Biochemist: The target is a bacterial deoxyribose-phosphate aldolase: MITTHDIAKMIDHSLLRPNLTTEQVREGLKLAKAYETVSVCVHPADVRLAVEILAGTEVKVTTVIGFPHGAHTTKVKVYEAEEAMADGAVELDMVINIGRLLSHDYAYVQEEIKALVDVAHAKHALVKVILENCYLDDNLIRKACELSEAAGADFVKTSTGFGTGGATIHDLQIMRASCSPKVQIKAAGGVRTLDAALDVRAAGASRFGATATKTILDECRQREQAGTLKEK

The starting minibinder has 78 residues: GLEEAKEKAVEIFEKRLEKVVKLIEEKYKGKASEAREIIVSLVQYRTFFKRGAANAESEEELEKLLKEFLEKLEEALN

Predicted structure:
Amino acid sequence: MITTHDIAKMIDHSLLRPNLTTEQVREGLKLAKAYETVSVCVHPADVRLAVEILAGTEVKVTTVIGFPHGAHTTKVKVYEAEEAMADGAVELDMVINIGRLLSHDYAYVQEEIKALVDVAHAKHALVKVILENCYLDDNLIRKACELSEAAGADFVKTSTGFGTGGATIHDLQIMRASCSPKVQIKAAGGVRTLDAALDVRAAGASRFGATATKTILDECRQREQAGTLKEK
Amino acid sequence: GLEEAKEKAVEIFEKRLEKVVKLIEEKYKGKASEAREIIVSLVQYRTFFKRGAANAESEEELEKLLKEFLEKLEEALN
């Protein structure tokens, strides 16, 4: 029997719109703290603020690397990751080099992911690789998952939330089938309701990125209290 | 003084953290991603401890904080 806590511990609460003011970021951090999400995902420049607000809680600080286009050089992504971890981030969502993947430059893609994973794991942080599925066909989704696992990534993640599409059940099923259980799946983009959250969970995601945290978890609590909160 | 006590406290915490991390990795052989999620939480406790230690205004406050955070590391082993 699942609980509201189980769903809360799947949510990476997202504070990634480029036009959020510092005060809006602060309010979002307090919301994630109050709802006890598993993490909050902030821009690298907000990592120190996140550490301050979340001090003493179990809510983890996640940030993004090379976000949202993945077009930064590997050196720049590694530098960004190192600075974010020095500021207190413990989870890193790095965007794959989409253009190099589309170009079938798999050595470049795998080496870049590995460079990020190596610096993160040395600091006991984890890496989620954002594939940006909306630009990929099924074969490239499979390939990107394989490259990510071979490089040691901890998660593969569907979407930035800023591309032309978000998470789909079809893509999640491909991702789950393309990675061993050592690699977890994160859905992102378009998960706005409890039913959408339960659908991505049933498709094999253990995390999802969301801004609609309050809506999802308030509904989750209502169904739990009514005895109608069910796995799908 | 107090600043030297702060450096020593961080050293003590980091040493214990390293040992606890190794124990978690052993306990969760074959489940590397699950182990990493636990370890990430412990590393975040290090960040919170270091921030609190930097702001400590006495050795008594510092020792209380160190004890509290060492207990969080031990709880992860249970």
């Amino acid at each position: 029997m699942i609980t509201t806590h189980d769903i809360a511990k799947m949510i990476d609460h997202s504070l990634l719109r480029p036009n959020l003011t510092t005060e809006q970021v602060r309010e979002g951090l307090k919301l994630a703290k109050a709802y006890e999400t598993v993490s909050v995902c902030v821009h690298p420049a907000d990592v120190r603020l996140a550490v301050e607000i979340l001090a003493g809680t179990e809510v983890k600080v996640t940030t993004v690397i090379g976000f949202p286009h993945g077009a930064h050089t590997t050196k720049v992504k590694v530098y960004e990751a190192e600075e974010a971890m020095a500021d207190g981030a413990v989870e890193l969502d790095m965007v794959i080099n989409i253009g190099r993947l589309l170009s079938h430059d798999y050595a470049y893609v795998q080496e870049e992911i590995k460079a990020l994973v190596d610096v993160a794991h040395a600091k006991h942080a984890l890496v989620k690789v954002i594939l940006e599925n909306c630009y990929l066909d099924d074969n490239l989704i499979r390939k990107a998952c394989e490259l990510s696992e071979a490089a040691g990534a901890d998660f593969v993640k569907t979407s930035t939330g800023f591309g032309t599409g978000g998470a789909t059940i079809h893509d999640l099923q491909i991702m789950r089938a393309s990675c061993s259980p050592k690699v977890q799946i994160k859905a992102a983009g378009g998960v706005r309701t409890l039913d959408a959250a339960l659908d991505v969970r049933a498709a094999g995601a253990s995390r999802f990125g969301a801004t609609a945290t309050k809506t999802i978890l308030d509904e989750c609590r209502q169904r739990e209290q009514a005895g109608t909160l069910k796995e799908k | 003084g107090l600043e030297e006590a702060k450096e020593k406290a961080v050293e003590i915490f980091e040493k214990r953290l390293e040992k606890v991390v190794k124990l978690i990795e052993e306990k969760y052989k074959g489940k590397a991603s699950e182990a990493r999620e636990i370890i990430v939480s412990l590393v975040q406790y290090r960040t919170f401890f270091k921030r609190g230690a930097a702001n400590a205004e006495s050795e008594e406050e510092l020792e209380k904080l160190l004890k509290e955070f060492l207990e969080k590391l031990e709880e992860a082993l249970n």

Where do they meet?

Structural biologist: The binder's second helix lies across target strand residues K60, V61, L126, F155 and Q184, and neighbouring loops carrying A55 to V59, V90 and H124. All structures and binding effects here are computed predictions, not laboratory measurements.

Biochemist: Each candidate builds on the best design so far, the template. Binder S33 hydrogen-bonds to target Q184. Does the binder attach better after S33F?

Structural biologist: Yes, it is predicted to attach better, and S33F enters the template. The ring rests against target L126, D154, F155 and Q184, probably covering a partly hydrophobic patch that serine cannot span.

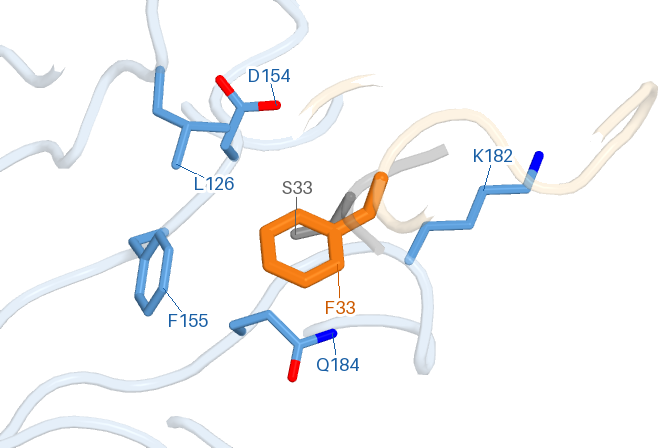
S33F beside target L126, D154, F155 and Q184, with the old side chain gray, the new one orange and target residues blue. Here and below, any dashes link polar atoms that lie close in one sampled model; only those that persist from model to model count as bonds in the text.

Biochemist: Binder Q44 hydrogen-bonds to the backbone of target V59 and V61 and touches K60 and V90. Does Q44F leave the target bound more firmly?

Structural biologist: No, far less firmly in the prediction. No reliable binding pose emerges, plausibly because the ring is bulky and cannot form those hydrogen bonds.

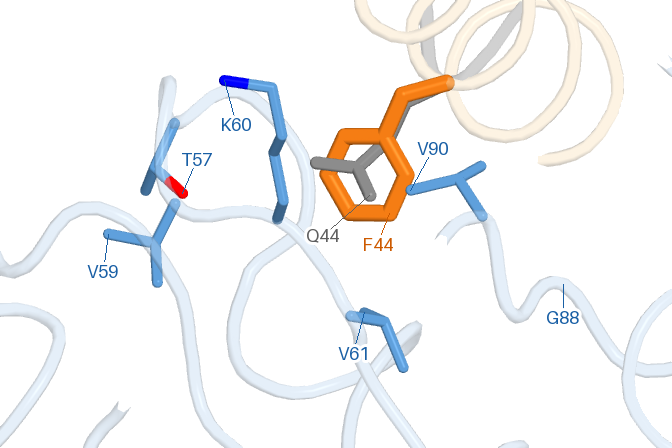
Q44F laid onto the template's pose, near target V59, K60, V61 and V90.

Biochemist: Binder K72, on the third helix, forms a salt bridge with target E58. Is binding lower or higher after K72E?

Structural biologist: Predicted binding is lower. The glutamate finds no lasting partner, and binder Y45 also loses its hydrogen bond to target E58. That acidic residue presumably favors a positive neighbour.

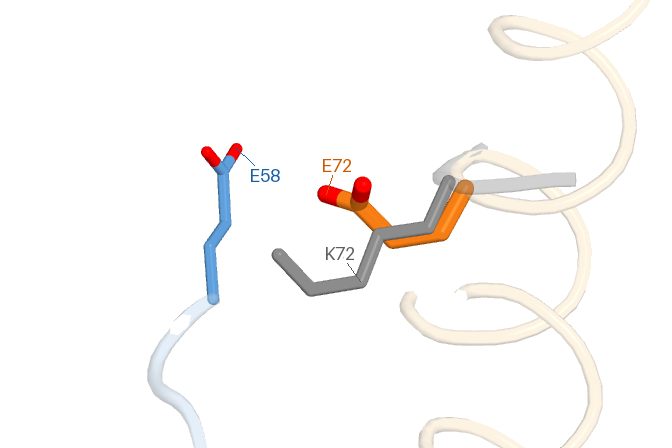
K72E near target E58.

Biochemist: Would Q44N, shortening the amide that bonds to target V59 and V61, be a step backward?

Structural biologist: Yes, modelled binding worsens greatly. Asparagine keeps the bond to target V59 but misses V61, suggesting that an amide needs glutamine's reach here.

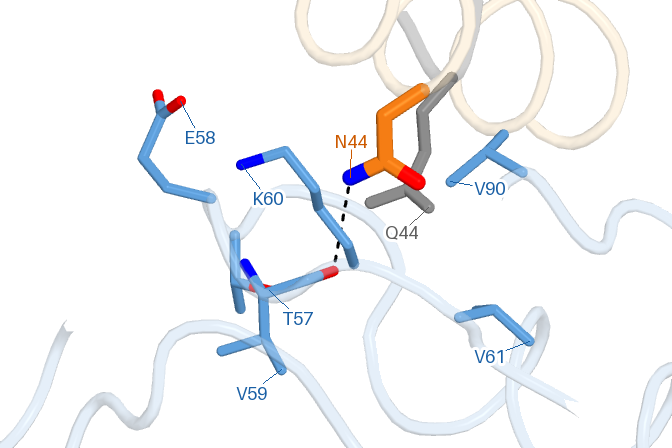
Q44N beside target V59, K60, V61 and V90.

Biochemist: Binder Y45 contacts target E58, binder F48 lies against target V51, L54, A55 and G56, and binder A56 has no stable contact. With Y45F, F48R and A56V, does it bind more or less avidly?

Structural biologist: Far less avidly, the prediction suggests, with no dependable pose. Arginine may suit that largely nonpolar patch poorly, but this candidate cannot separate the three replacements.

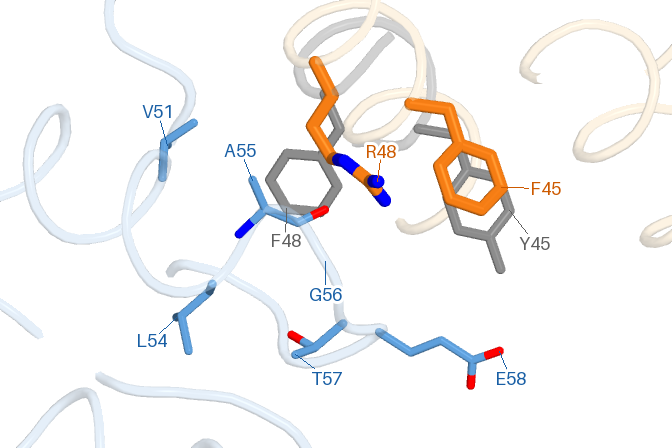
F48R and Y45F near target V51, L54, A55 and E58.

Biochemist: Q44E keeps the shape of the glutamine bonded to target V59 and V61. Does the binder attach better?

Structural biologist: No, it is expected to attach far less well, and its placement is uncertain. Glutamate lacks the amide's hydrogen-bond donor and probably brings negative charge near backbone oxygens.

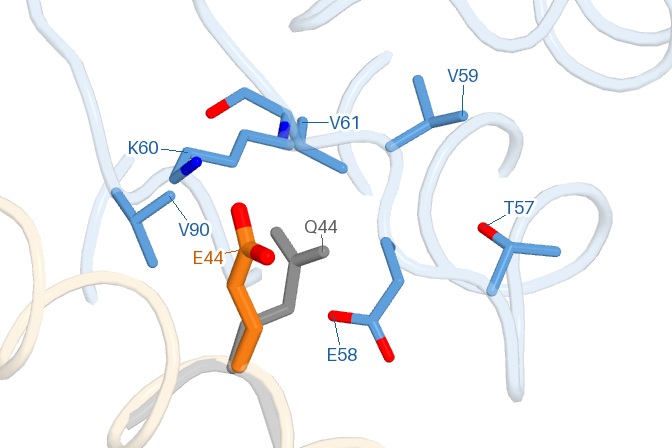
Q44E laid onto the template's pose, near target V59, K60 and V61.

Biochemist: F48K alone replaces the ring touching target V51, L54, A55 and G56. Is the target held more firmly?

Structural biologist: No, far less firmly by prediction, without a convincing arrangement of the two proteins. A charged side chain seems unwelcome on this patch.

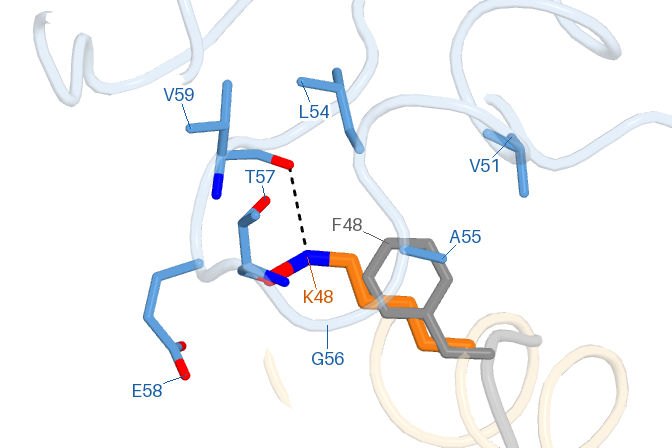
F48K near target V51, L54, A55 and G56.

Biochemist: Binder F69, on the third helix, has no consistent target contact. Is binding lower or higher with F69Y?

Structural biologist: Computed binding is higher, so F69Y joins the template. Tyrosine grazes target G56, which binder F48 no longer touches. The hydroxyl may offer that loop a polar partner, though so faint a contact explains little.

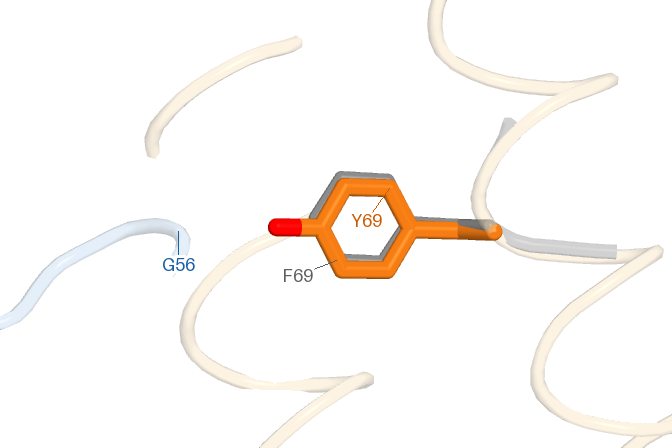
F69Y near target G56.

Biochemist: Binder V40 nestles against target K60, V90, A125 and L126. Would V40S be a step backward?

Structural biologist: No, a predicted step forward, and the template takes it. Serine gives up that packing but hydrogen-bonds to target K60, as does the backbone of binder E37. A small polar residue probably gives the lysine both room and a partner.

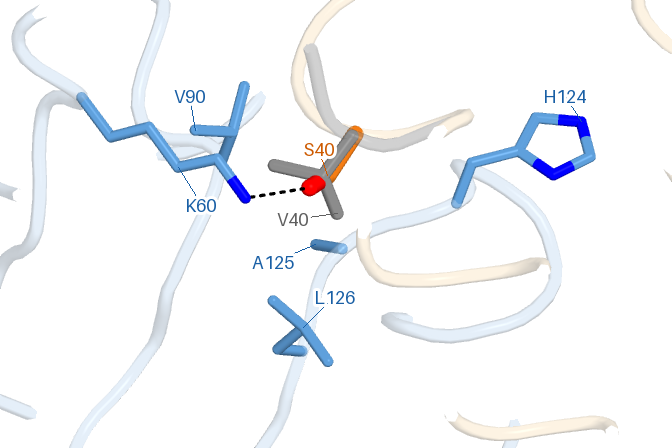
V40S beside target K60, V90, A125 and L126.

Biochemist: Binder R36 hydrogen-bonds to target H121, touches A125 and L126, and forms a salt bridge with D154. Binder F48 touches target V51, L54 and A55, and binder R51 touches target E52. Is binding more or less avid with R36M, F48D and R51K?

Structural biologist: Far less avid in the model, with no trustworthy pose. Removing arginine's polar bonds or putting charge at binder position 48 could each contribute.

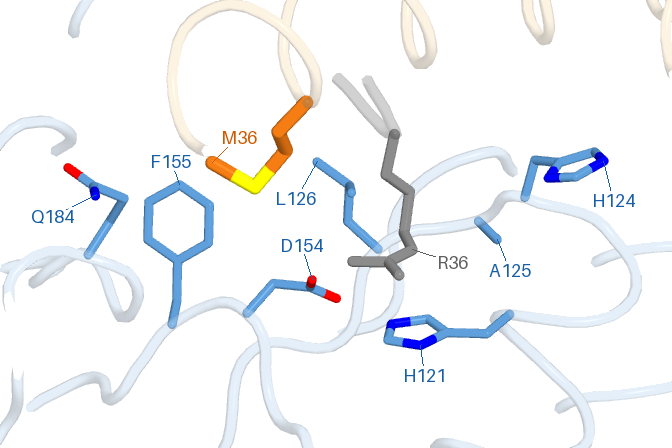
R36M near target H121, A125, L126 and D154.

Biochemist: Binder S40 hydrogen-bonds to target K60. Does S40E attach better?

Structural biologist: No, it is predicted to attach less well. Glutamate forms a salt bridge with target K60 but approaches the negative E91, while binder E37 loses its links to target K60 and R207. Those costs apparently outweigh the new pairing.

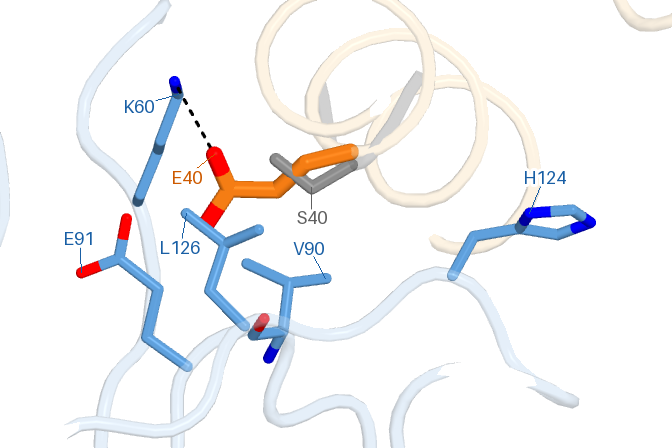
S40E beside target K60, V90, E91 and L126.

Biochemist: Binder F33 covers target L126, D154, F155 and Q184. Does F33H hold the target more firmly?

Structural biologist: No, less firmly, as modelled. Histidine retains only target F155 and Q184; its smaller, more polar ring probably fits the patch less well.

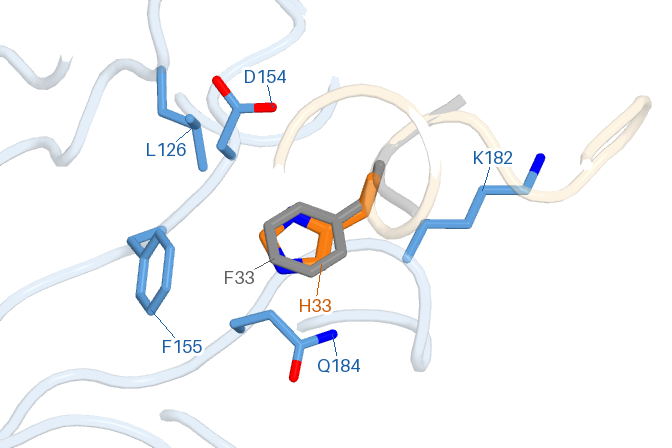
F33H beside target L126, D154, F155 and Q184.

Biochemist: Binder S41 brushes target K60, binder F48 rests on target V51, L54 and A55, and binder N55 has no regular partner. Is binding lower or higher with S41L, F48S and N55K?

Structural biologist: Higher in the prediction, and all three enter the template. Leucine lies against target E58 and K60, serine keeps only A55, and lysine skims E52. Binder Y45 loses its bond to target E58. Leucine's packing may compensate for the lost ring, but no single replacement can take the credit.

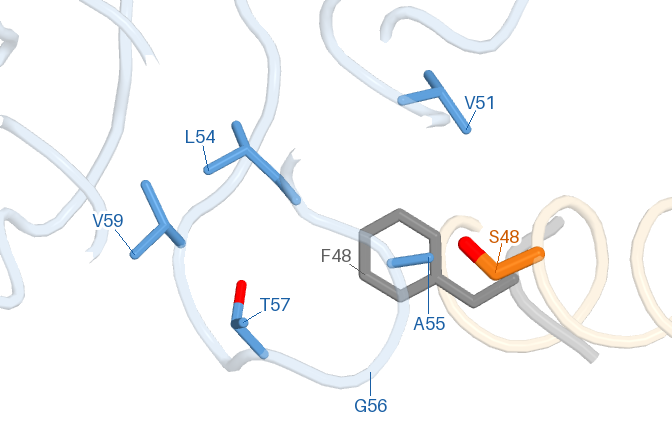
F48S near target V51, L54 and A55.

Biochemist: Binder Q44 still bonds to the backbone of target V59 and V61. Would Q44M be a step backward?

Structural biologist: Yes, predicted binding worsens. Methionine fits against target L54, V59, K60 and V61, but this flexible packing seems to repay only part of the lost hydrogen bonding.

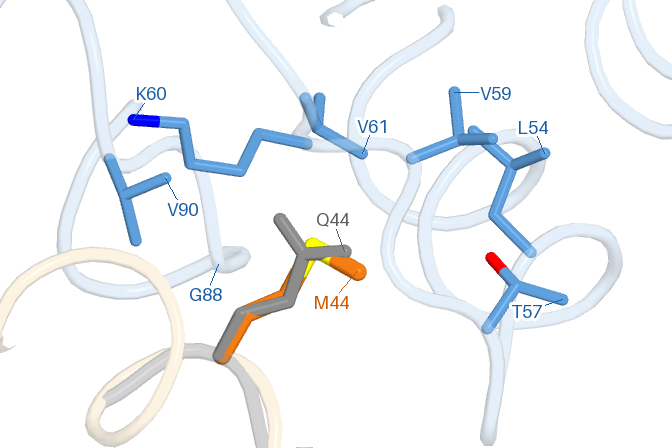
Q44M beside target L54, V59, K60 and V61.

Biochemist: Binder R16 has no persistent contact, binder F33 covers the patch around target F155, and binder Y45 lightly touches target T57 and E58. With R16E, F33S and Y45H, is binding more or less avid?

Structural biologist: Apparently neither; computed binding looks unchanged, and the template stays. Glutamate finds no partner, histidine grazes target G56 and T57, and serine hydrogen-bonds to D154. That bond, with another from binder E37 to target Q184, may offset losing the ring, though the combined replacements leave this uncertain.

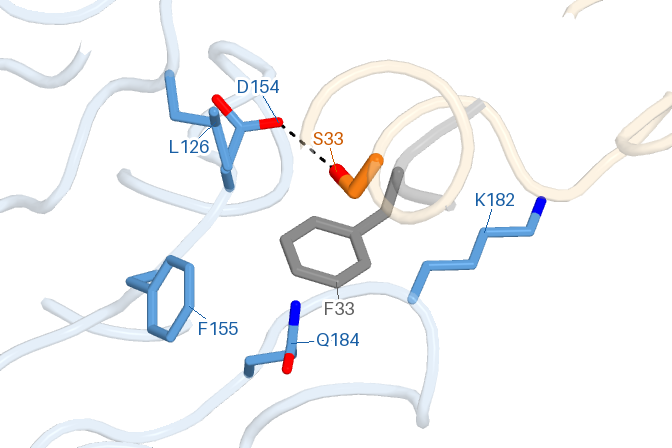
F33S beside target L126, D154, F155 and Q184.

Biochemist: Does the binder attach better when Q44R replaces the amide bonded to target V59 and V61?

Structural biologist: No, it is predicted to attach far less well. Arginine bonds to the backbone of target T57 instead, probably being too long for glutamine's place.

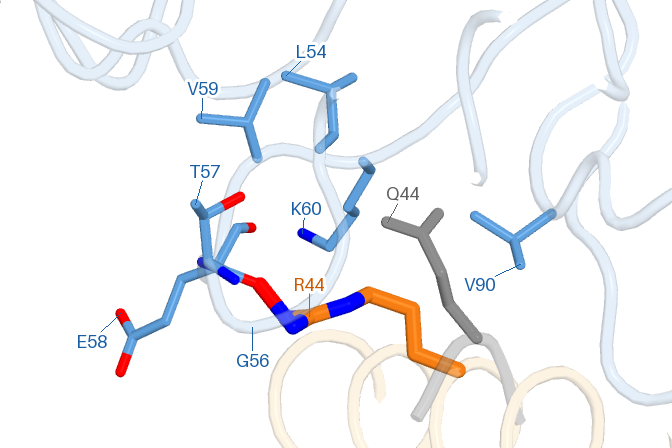
Q44R near target T57, V59, K60 and V90.

Biochemist: Which candidate ranks best overall?

Structural biologist: The one carrying S33F, V40S, S41L, F48S, N55K and F69Y, predicted with a confident interface to bind far better than the start: GLEEAKEKAVEIFEKRLEKVVKLIEEKYKGKAFEAREIISLLVQYRTSFKRGAAKAESEEELEKLLKEYLEKLEEALN

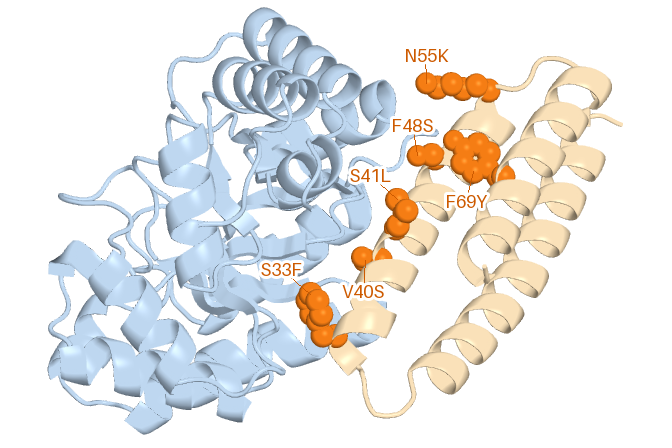
The final complex, with the target pale blue, the binder pale orange and side chains that differ from the start as orange spheres.

Biochemist: What does this target want from a binder?

Structural biologist: The predictions most clearly favor glutamine at binder position 44, reaching the backbone of target V59 and V61. They favor a small polar residue at 40 for target K60, and phenylalanine at 33 for target L126 and F155, although serine serves there in one combination.

In the best model, binder R36 and E37 pair with target D154 and R207, binder I39 and V43 lean on target H124, and binder L41 meets target E58 and K60. From the third helix, binder Y69 and K72 hydrogen-bond to the backbone of target G56.

The predictions argue against replacing binder Q44, against glutamate at 40 or 72, and against histidine at 33. Binder position 48 can do without its ring, at least alongside other replacements, but every candidate with a charge there is predicted to bind far worse.